The starting design was an 82-residue minibinder directed at a nuclear transport factor 2 family protein from a Flavobacteriales bacterium.

Target sequence: MRAPHYLLLAVIWGCEPPVDEPVTDEVEIAVKGVLDAQRYAWNSGDINGFMASYAKDVCFISPSGTTCGREEVKENYRRKYPDKARMGRLEFDVSEVLALDAQHAWCTGTWTLHRTDDTLTGGFTLLWGMEQGKWSILRDHTY

Starting binder sequence: MDRIEAALEFLAAKEKSASPDKRKALSIFRDLLLFYYFIQERLKGKSKKIKRRIERRFKKILREFAKKNGIDADEVLAALFN

Co-folded model of the target and the binder:
């Protein structure tokens, strides 16, 4: 009738994380890992590697309009950034990654592009989908 | 569901009478509304705190886009979020 009762209550209240946090942490690690690989590919001049993070049927929404399809988005990137000088050096600052359900995540942040003659910056909001253990971008709003 | 349909109908009416430049901006705004709709559908079962945080972020994004493009978003956003 003594110590075991209090110890059980203290352990329950003080030490247990929420049940959903391990899933959220895993999603955050995975999404940030894909973004880092995407950044690395861009900074290596590798547009094909950069595009690997996008779903085949992605829709990319920007101030210039909406483009759907990974190949169509790639064509736009090649036209706008034809060489490494125009591609510059890309950095991401991820503000939030949130698991929405078992197969979807929300990600927001800012991007910065450093080039010899200028530095560009903006924001992004991404919808991620998971399929067969792989996270890819389903919707991209870059502004 | 009723809210997204009402917002899209209102927006379609504005597109119908808009200049080419305004129509392009309204089309992008529609795509952003649909983007939010896809996320909102996946917030079912999340806490009110999480829902409010994402909703506030989207309202800000949509209002900033509308302001830059001369779109009166107040009625559309009220229909969608209230």
């Amino acid at each position: 009738m003594r110590a075991p009762h209090y110890l059980l209550l203290a352990v329950i209240w003080g030490c247990e994380p929420p049940v959903d946090e391990p899933v959220t942490d895993e999603v955050e690690i995975a999404v940030k890992g894909v973004l880092d690989a995407q950044r690395y590919a861009w900074n290596s001049g590798d547009i094909n590697g950069f595009m690997a993070s996008y779903a085949k049927d992605v829709c990319f929404i920007s101030p210039s309009g909406t483009t759907c399809g990974r190949e169509e988005v790639k064509e736009n990137y090649r036209r706008k950034y034809p060489d490494k000088a125009r591609m510059g050096r890309l950095e991401f600052d991820v503000s939030e990654v949130l698991a929405l359900d078992a197969q979807h995540a929300w990600c927001t942040g800012t991007w910065t592009l450093h080039r010899t003659d200028d530095t560009l910056t903006g924001g992004f909001t991404l919808l991620w989908g998971m399929e067969q253990g792989k996270w890819s971008i389903l919707r991209d709003h870059t502004y | 569901m009723d809210r997204i349909e009402a917002a899209l109908e209102f927006l379609a009416a504005k597109e119908k009478s808009a200049s080419p430049d305004k129509r392009k901006a309204l089309s992008i705004f529609r795509d952003l509304l649909l983007f939010y709709y896809f996320i909102q559908e996946r917030l079912k079962g999340k806490s009110k705190k999480i829902k409010r945080r994402i909703e506030r972020r989207f309202k800000k994004i949509l209002r900033e886009f509308a302001k830059k493009n001369g779109i009166d978003a107040d009625e559309v956003l009220a229909a969608l979020f209230n």

All structures and binding effects here are model predictions, not experimental findings.

The binder laid its second and third helices against the target's β-strands. On helix 2, Ile28, Asp31 and Leu32 met the region around target Ile61, Gly65 and Thr66. Phe35 lay among target Ile61, Thr125, Leu127, Arg139 and His141, while Phe38, Ile39, Arg42 and the loop residue Lys46 extended the interface toward target Leu100. On helix 3, Ile54, Arg57 and Phe58 gathered around target Trp106, and Arg53 formed a salt bridge with target Glu96. Each variant was made from the incumbent, the best design up to that point, and compared with it.

The first variant, with alanine in place of Asp31 and valine in place of Ile50, was predicted to reduce affinity sharply. Asp31 had hydrogen-bonded to target Thr66 and touched target Ile61, whereas Ile50 had only grazed target Leu98. The model could not place the variant reliably. The lost hydrogen bond was a plausible cause, although this pairing could not separate the changes.

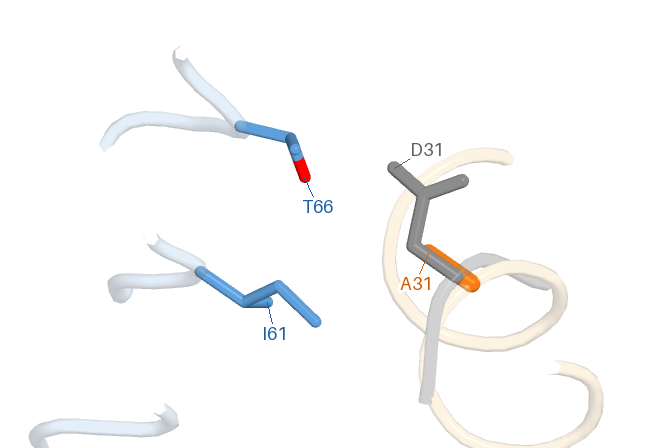
Alanine (orange) in place of Asp31 (gray), overlaid on the earlier pose, with target Ile61 and Thr66 (blue). Each close-up shows one of several predicted models, with close polar atoms joined by dashes; some don't hold up in repeat predictions, and the text doesn't count them.

By the model's reckoning, leucine in place of Ile28 with valine in place of Lys46 made a weaker binder. Position 28 traded its contact with target Gly65 for one with Pro63. Valine still touched target Leu100 but lacked the lysine's hydrogen bond to the backbone of target Ala99. Either change could have been responsible, and a new contact between Phe38 and target Arg139 evidently did not compensate.

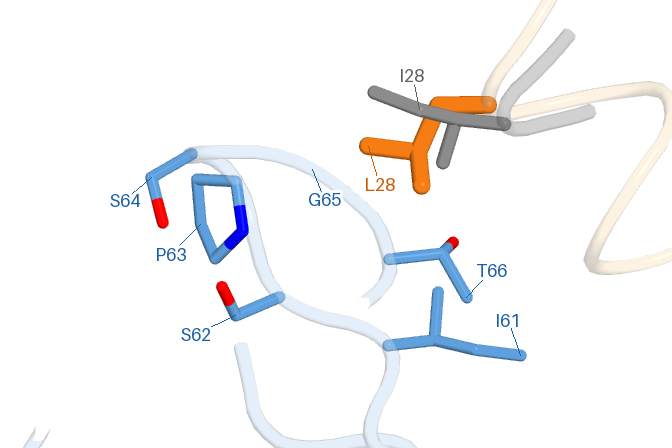
Leucine in place of Ile28, beside the target segment from Ile61 to Thr66.

With methionine in place of Asp31, the modelled binder appeared to bind far less tightly. No dependable arrangement of the complex emerged. Methionine offers ample nonpolar surface but is a poor hydrogen-bond partner, which suggested that the aspartate's bond to target Thr66 mattered more than bulk.

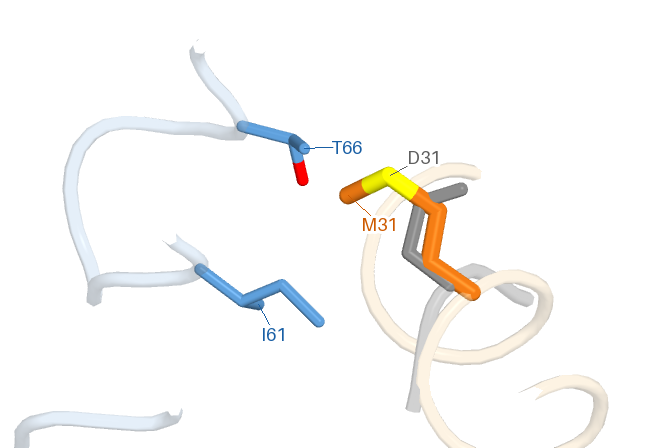
Methionine in place of Asp31, overlaid on the earlier pose near target Ile61 and Thr66.

Threonine in place of Leu32, together with tryptophan in place of Arg57, was predicted to reduce affinity greatly. Leu32 had rested against target Ile61 and His141, and Arg57 against target Trp106, but the variant's placement was uncertain. A smaller, polar threonine might have left a gap, or the rigid indole might have crowded its neighbors.

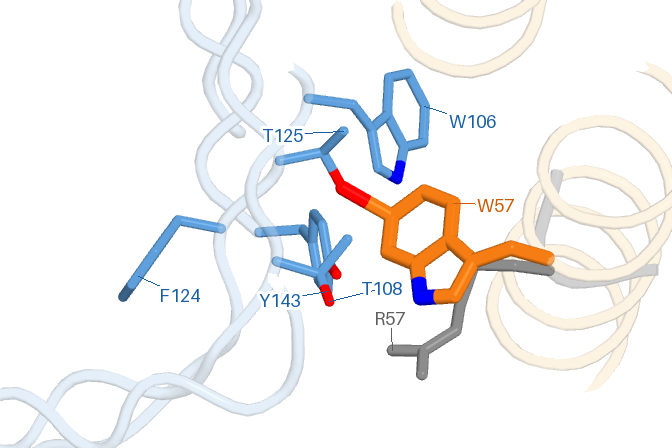
Tryptophan in place of Arg57, with target Trp106, Thr108 and Tyr143.

The variant with arginine in place of Ile28 was, by the model's reckoning, a weaker binder. Arginine kept the contact with target Gly65 and also reached Pro63, so touching more of the target was no guarantee of improvement. Its charge found no partner, and a compact hydrophobic group probably suited this turn better.

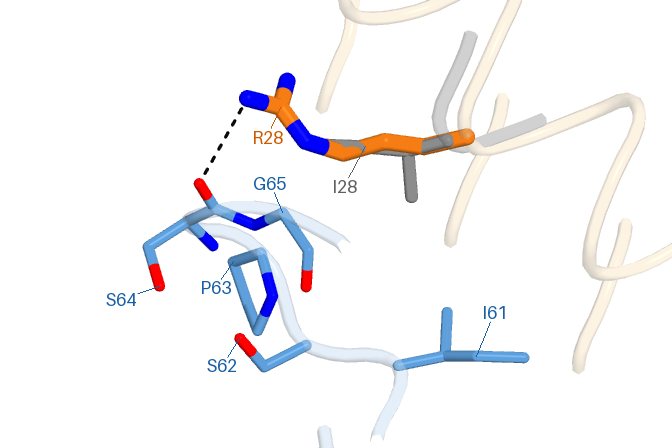
Arginine in place of Ile28, near target Pro63 and Gly65.

With isoleucine in place of Phe58, the binder was predicted to bind much more tightly. Both side chains touched target Trp106, but now the binder's Tyr36 did so too. One reading is that removing the phenyl ring let the two helices settle more closely around the tryptophan. This variant became the incumbent.

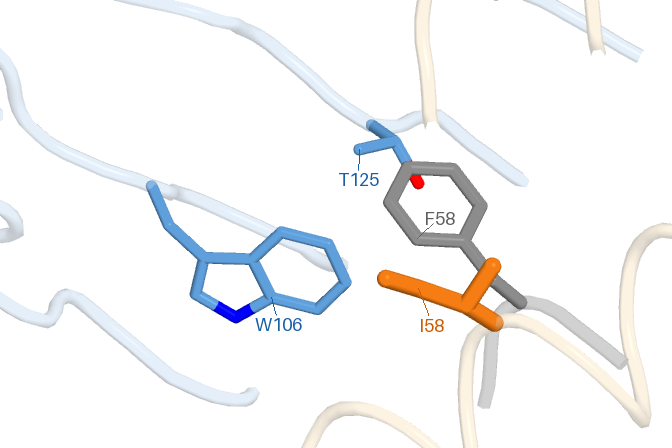
Isoleucine in place of Phe58, with target Trp106 and Thr125.

Methionine in place of Lys24, with lysine in place of Arg42, was predicted to roughly preserve affinity. Lys24 had only brushed target Ser64, and methionine made no lasting contact. In the incumbent, Arg42 formed a salt bridge with target Asp101 and lay against Leu100 and His104. Lysine retained these interactions, suggesting that either positive side chain could serve. The binder's Ile61 lost touch with target Tyr143, and the incumbent stayed.

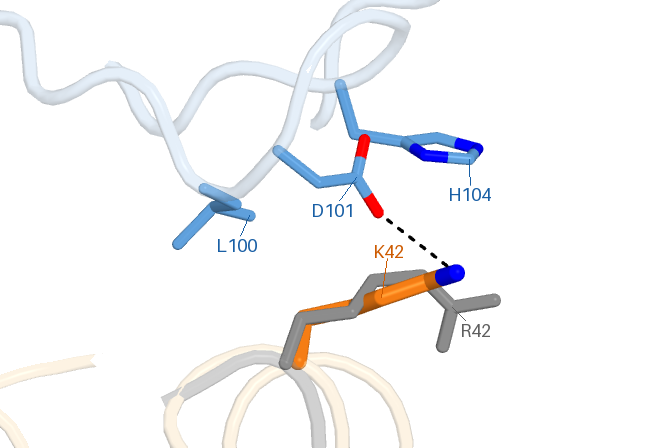
Lysine in place of Arg42, with target Leu100, Asp101 and His104.

By the model's reckoning, methionine in place of both Phe35 and Glu64 gave a stronger binder. Met35 kept target Thr125, Arg139 and His141 as neighbors while giving up Ile61 and Leu127, and the binder's Asp31 now nestled against target Thr66. Position 64 had no persistent target contact before or after. A flexible chain may have fitted at position 35 better than a ring, but neither change was tested alone. Both were carried into the new incumbent.

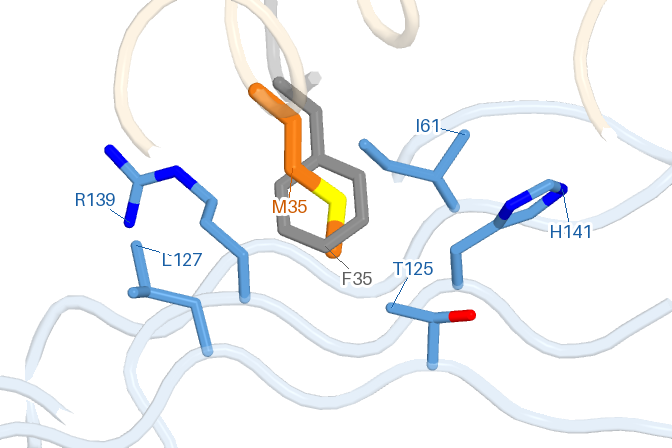
Methionine in place of Phe35, among target Ile61, Thr125, Leu127, Arg139 and His141.

With methionine in place of both Arg42 and the binder's Ile61, the modelled binder appeared to bind less tightly. Met61 still touched target Tyr143. Met42 lay against target Leu100, His104 and Leu127 but could not form the salt bridge to Asp101, and Phe38 lost its contacts with target His104 and Leu127. Gains elsewhere, including a salt bridge from Arg57 to target Glu96, did not make up the difference. The missing charge at position 42 was a likely contributor, though it was not isolated.

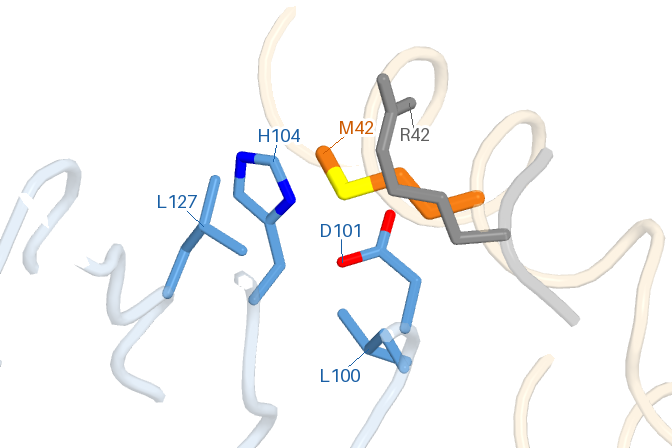
Methionine in place of Arg42, with target Leu100, Asp101, His104 and Leu127.

Glutamine in place of Met35 was predicted to reduce affinity severely. Methionine had sat firmly against target Thr125, Arg139 and His141, whereas glutamine only skimmed the site. The binder's Tyr36 and Ile61 also lost packing against target Thr125 and Tyr143, respectively. Since the two side chains are similar in length, polarity was the likelier problem: an amide is costly to bury without hydrogen-bond partners.

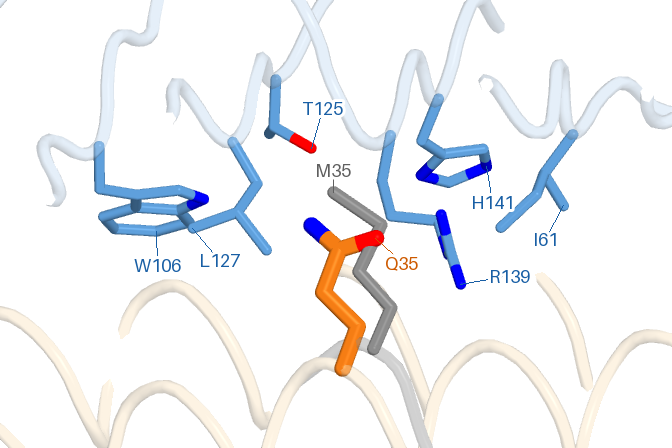
Glutamine in place of Met35, with target Trp106, Thr125, Arg139 and His141.

The variant with methionine in place of Glu15 and valine in place of Ile28 was, by the model's reckoning, about as good a binder as the incumbent, which was kept. Position 15, on helix 1, stayed out of the interface. Valine preserved the contact with target Gly65. Like isoleucine, and unlike leucine or arginine, it is β-branched, a shape that may suit close approach to a glycine.

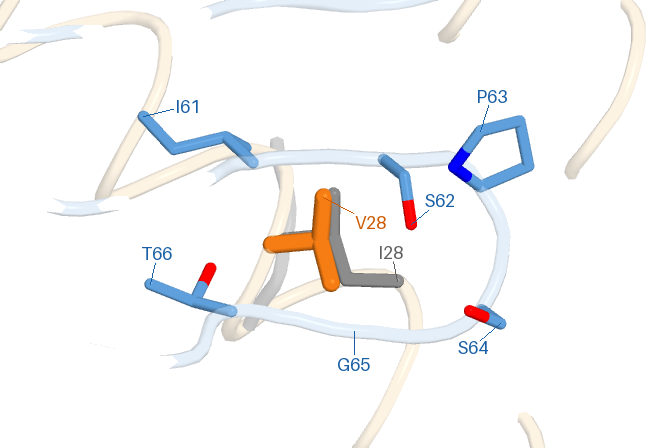
Valine in place of Ile28, beside the target segment from Ile61 to Thr66.

With alanine in place of Asp31, this time alone, the binder was predicted to bind far less tightly. Alanine could not reproduce the hydrogen bond to target Thr66, and the model again found no reliable placement. Removing the aspartate was thus sufficient for a large predicted loss, consistent with its acting as a polar anchor.

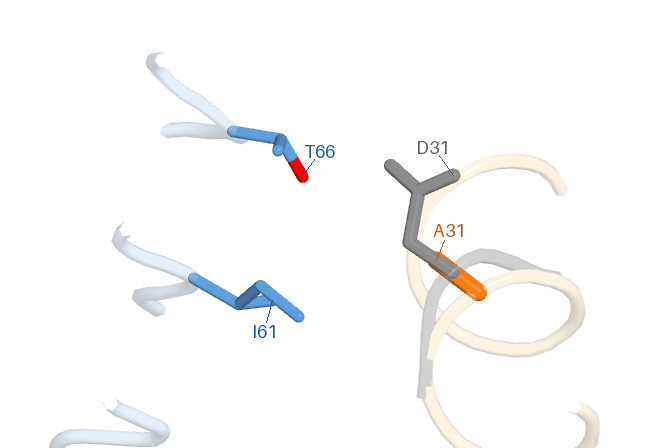
Alanine in place of Asp31, overlaid on the incumbent's pose near target Ile61 and Thr66.

Alanine in place of Met35, with glutamine in place of Leu43, was predicted to reduce affinity drastically. The binder adopted a different pose, in which Ala35 touched target Leu127 instead of Thr125, Arg139 and His141. Gln43 hydrogen-bonded to target Asp101, whereas leucine had lightly touched Leu98 and Leu100. Emptying the space at position 35 may have caused the shift, although the glutamine could have contributed.

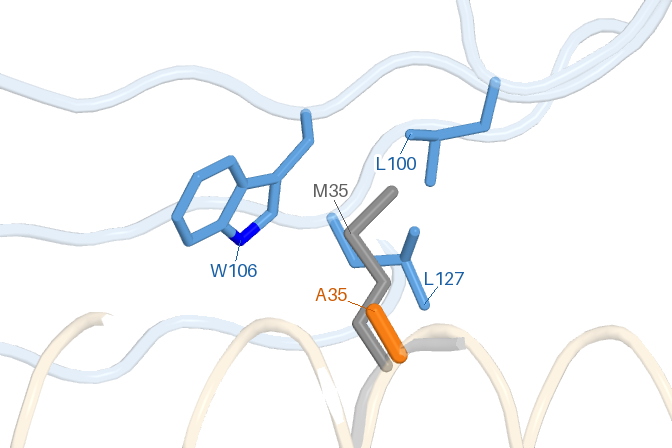
Alanine in place of Met35, with the old binder overlaid on the new pose near target Leu100, Trp106 and Leu127.

By the model's reckoning, glutamate in place of Arg57 made about as good a binder as the incumbent. It kept the contact with target Trp106, lost the arginine's hydrogen bond to target Thr108, and brought a negative charge close to target Glu96. Ile39 gained a contact with target Leu127. The contacts did not clearly explain why the like charges were tolerated. The change was not retained.

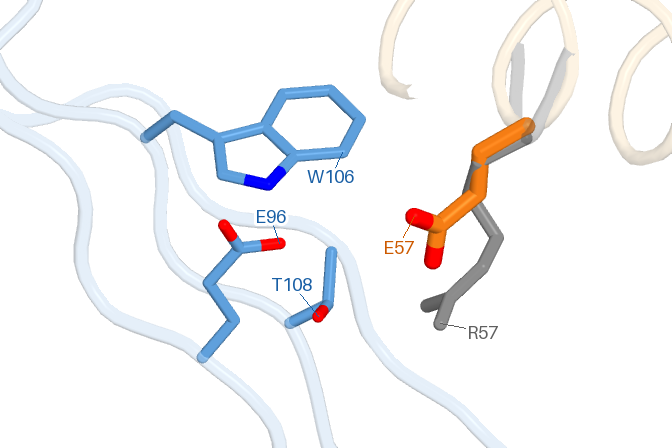
Glutamate in place of Arg57, with target Glu96, Trp106 and Thr108.

With tryptophan in place of Tyr36, the modelled binder appeared to bind much less tightly. In the incumbent, tyrosine lay against target Trp106, Thr125 and His141 and hydrogen-bonded to the latter two. Tryptophan still touched Trp106 and Thr125 but made neither bond. The binder's Ile58 and Ile61 also parted from target Trp106 and Tyr143, respectively. The larger ring probably both removed a polar anchor and displaced helix 3.

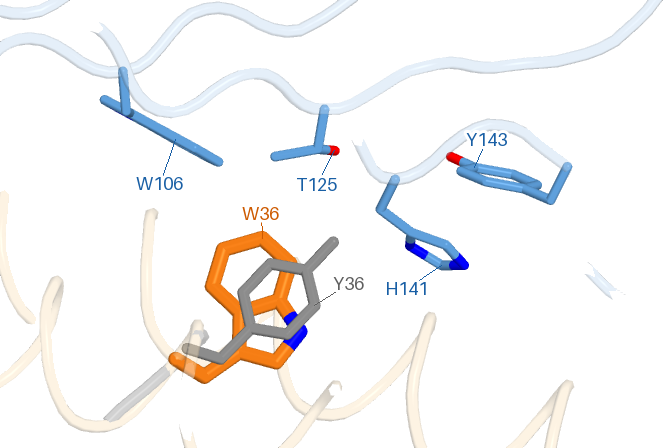
Tryptophan in place of Tyr36, with target Trp106, Thr125, His141 and Tyr143.

Histidine in place of Lys24 was predicted to leave affinity about the same. The lysine now hydrogen-bonded to the backbone of target Ser64, and histidine did likewise. Since the earlier methionine had also been tolerated, this peripheral position seemed undemanding. The incumbent remained.

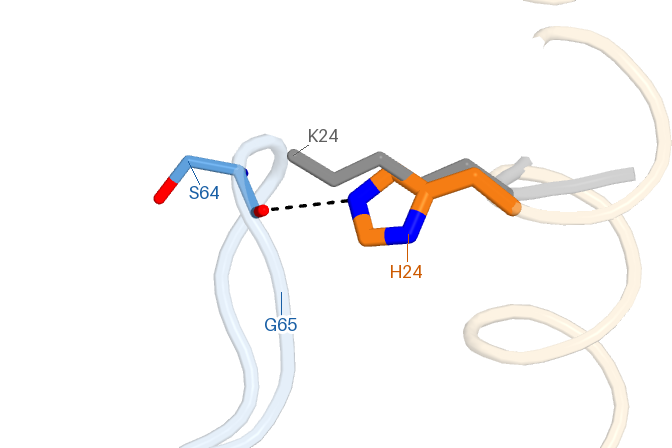
Histidine in place of Lys24, beside target Ser64 and Gly65.

The variant with isoleucine in place of Leu43 was, by the model's reckoning, on a par with the incumbent and did not replace it. Both isomers made only glancing contact with target Leu98 and Leu100, so their branching probably mattered little. The binder's Ile61 lost its contact with target Tyr143 without evident cost.

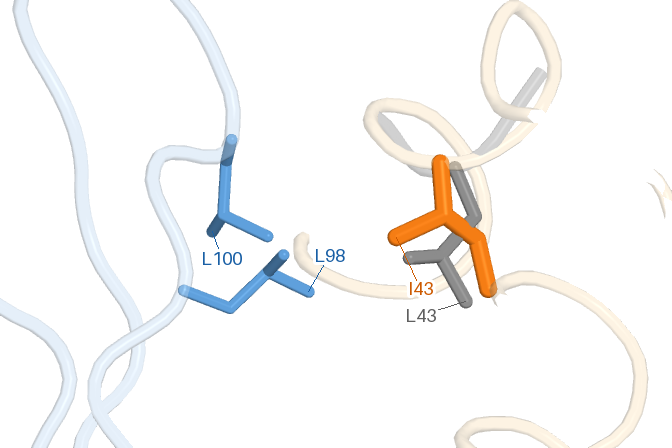
Isoleucine in place of Leu43, near target Leu98 and Leu100.

With glutamine in place of Arg57, the binder was expected to bind about as tightly, and the incumbent stood. Contact with target Trp106 survived, while the hydrogen bond to target Thr108 did not. Positive, negative and neutral side chains had now fared alike here, suggesting that a flexible stem alongside the tryptophan mattered more than the group at its tip.

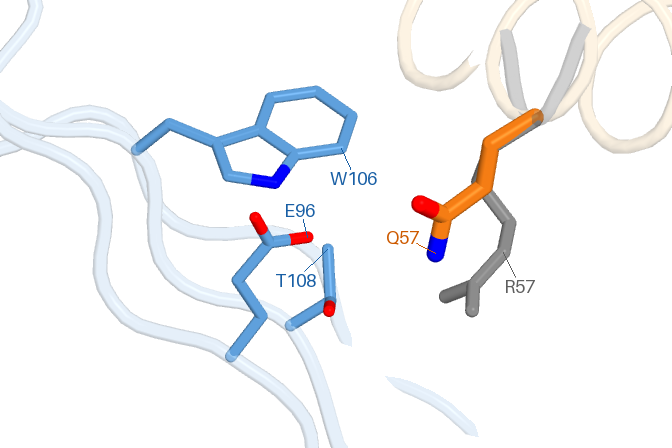
Glutamine in place of Arg57, with target Glu96, Trp106 and Thr108.

Methionine in place of Lys46, with asparagine in place of Ile50, was predicted to reduce affinity heavily. Lys46 had bonded to the backbone of target Ala99 and touched Leu100, and Ile50 had come to rest against target Leu98. The model could not settle on a trustworthy complex. Losing the hydrogen bond, putting a polar group beside the leucine, or both might have been responsible.

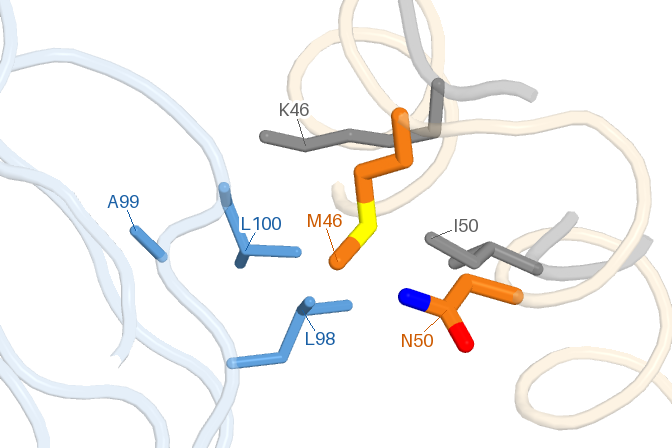
Methionine in place of Lys46 and asparagine in place of Ile50, overlaid on the earlier pose near target Leu98, Ala99 and Leu100.

The best design overall carried isoleucine in place of Phe58 and methionine in place of both Phe35 and Glu64. It was predicted to bind far better than the starting design, and its interface was modelled with confidence.

Final binder sequence: MDRIEAALEFLAAKEKSASPDKRKALSIFRDLLLMYYFIQERLKGKSKKIKRRIERRIKKILRMFAKKNGIDADEVLAALFN

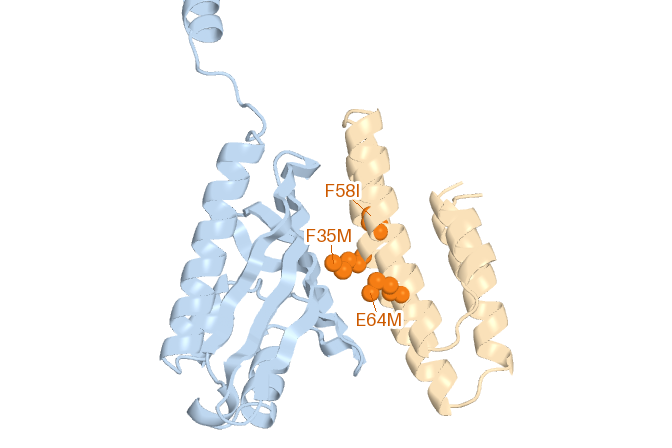
The final complex, with the target pale blue, the binder pale orange, and side chains that differ from the start as orange spheres.

For this target, the predictions favored a close-fitting hydrophobic center held by specific polar contacts. The clearest preferences in the binder were aspartate at 31 for target Thr66, tyrosine at 36 for target Thr125 and His141, isoleucine over phenylalanine at 58 beside target Trp106, and a sizable nonpolar residue such as methionine at 35. A compact β-branched residue at 28 suited target Gly65. Evidence from paired changes more tentatively favored a positive charge at 42 for target Asp101, along with keeping Leu32, Lys46 and Ile50. Positions 24, 43 and 57 allowed some variation but offered no predicted gain. The predictions argued against nonpolar replacements for Asp31, a polar or very small residue at 35, arginine at 28, and the bulkier tryptophan at 36.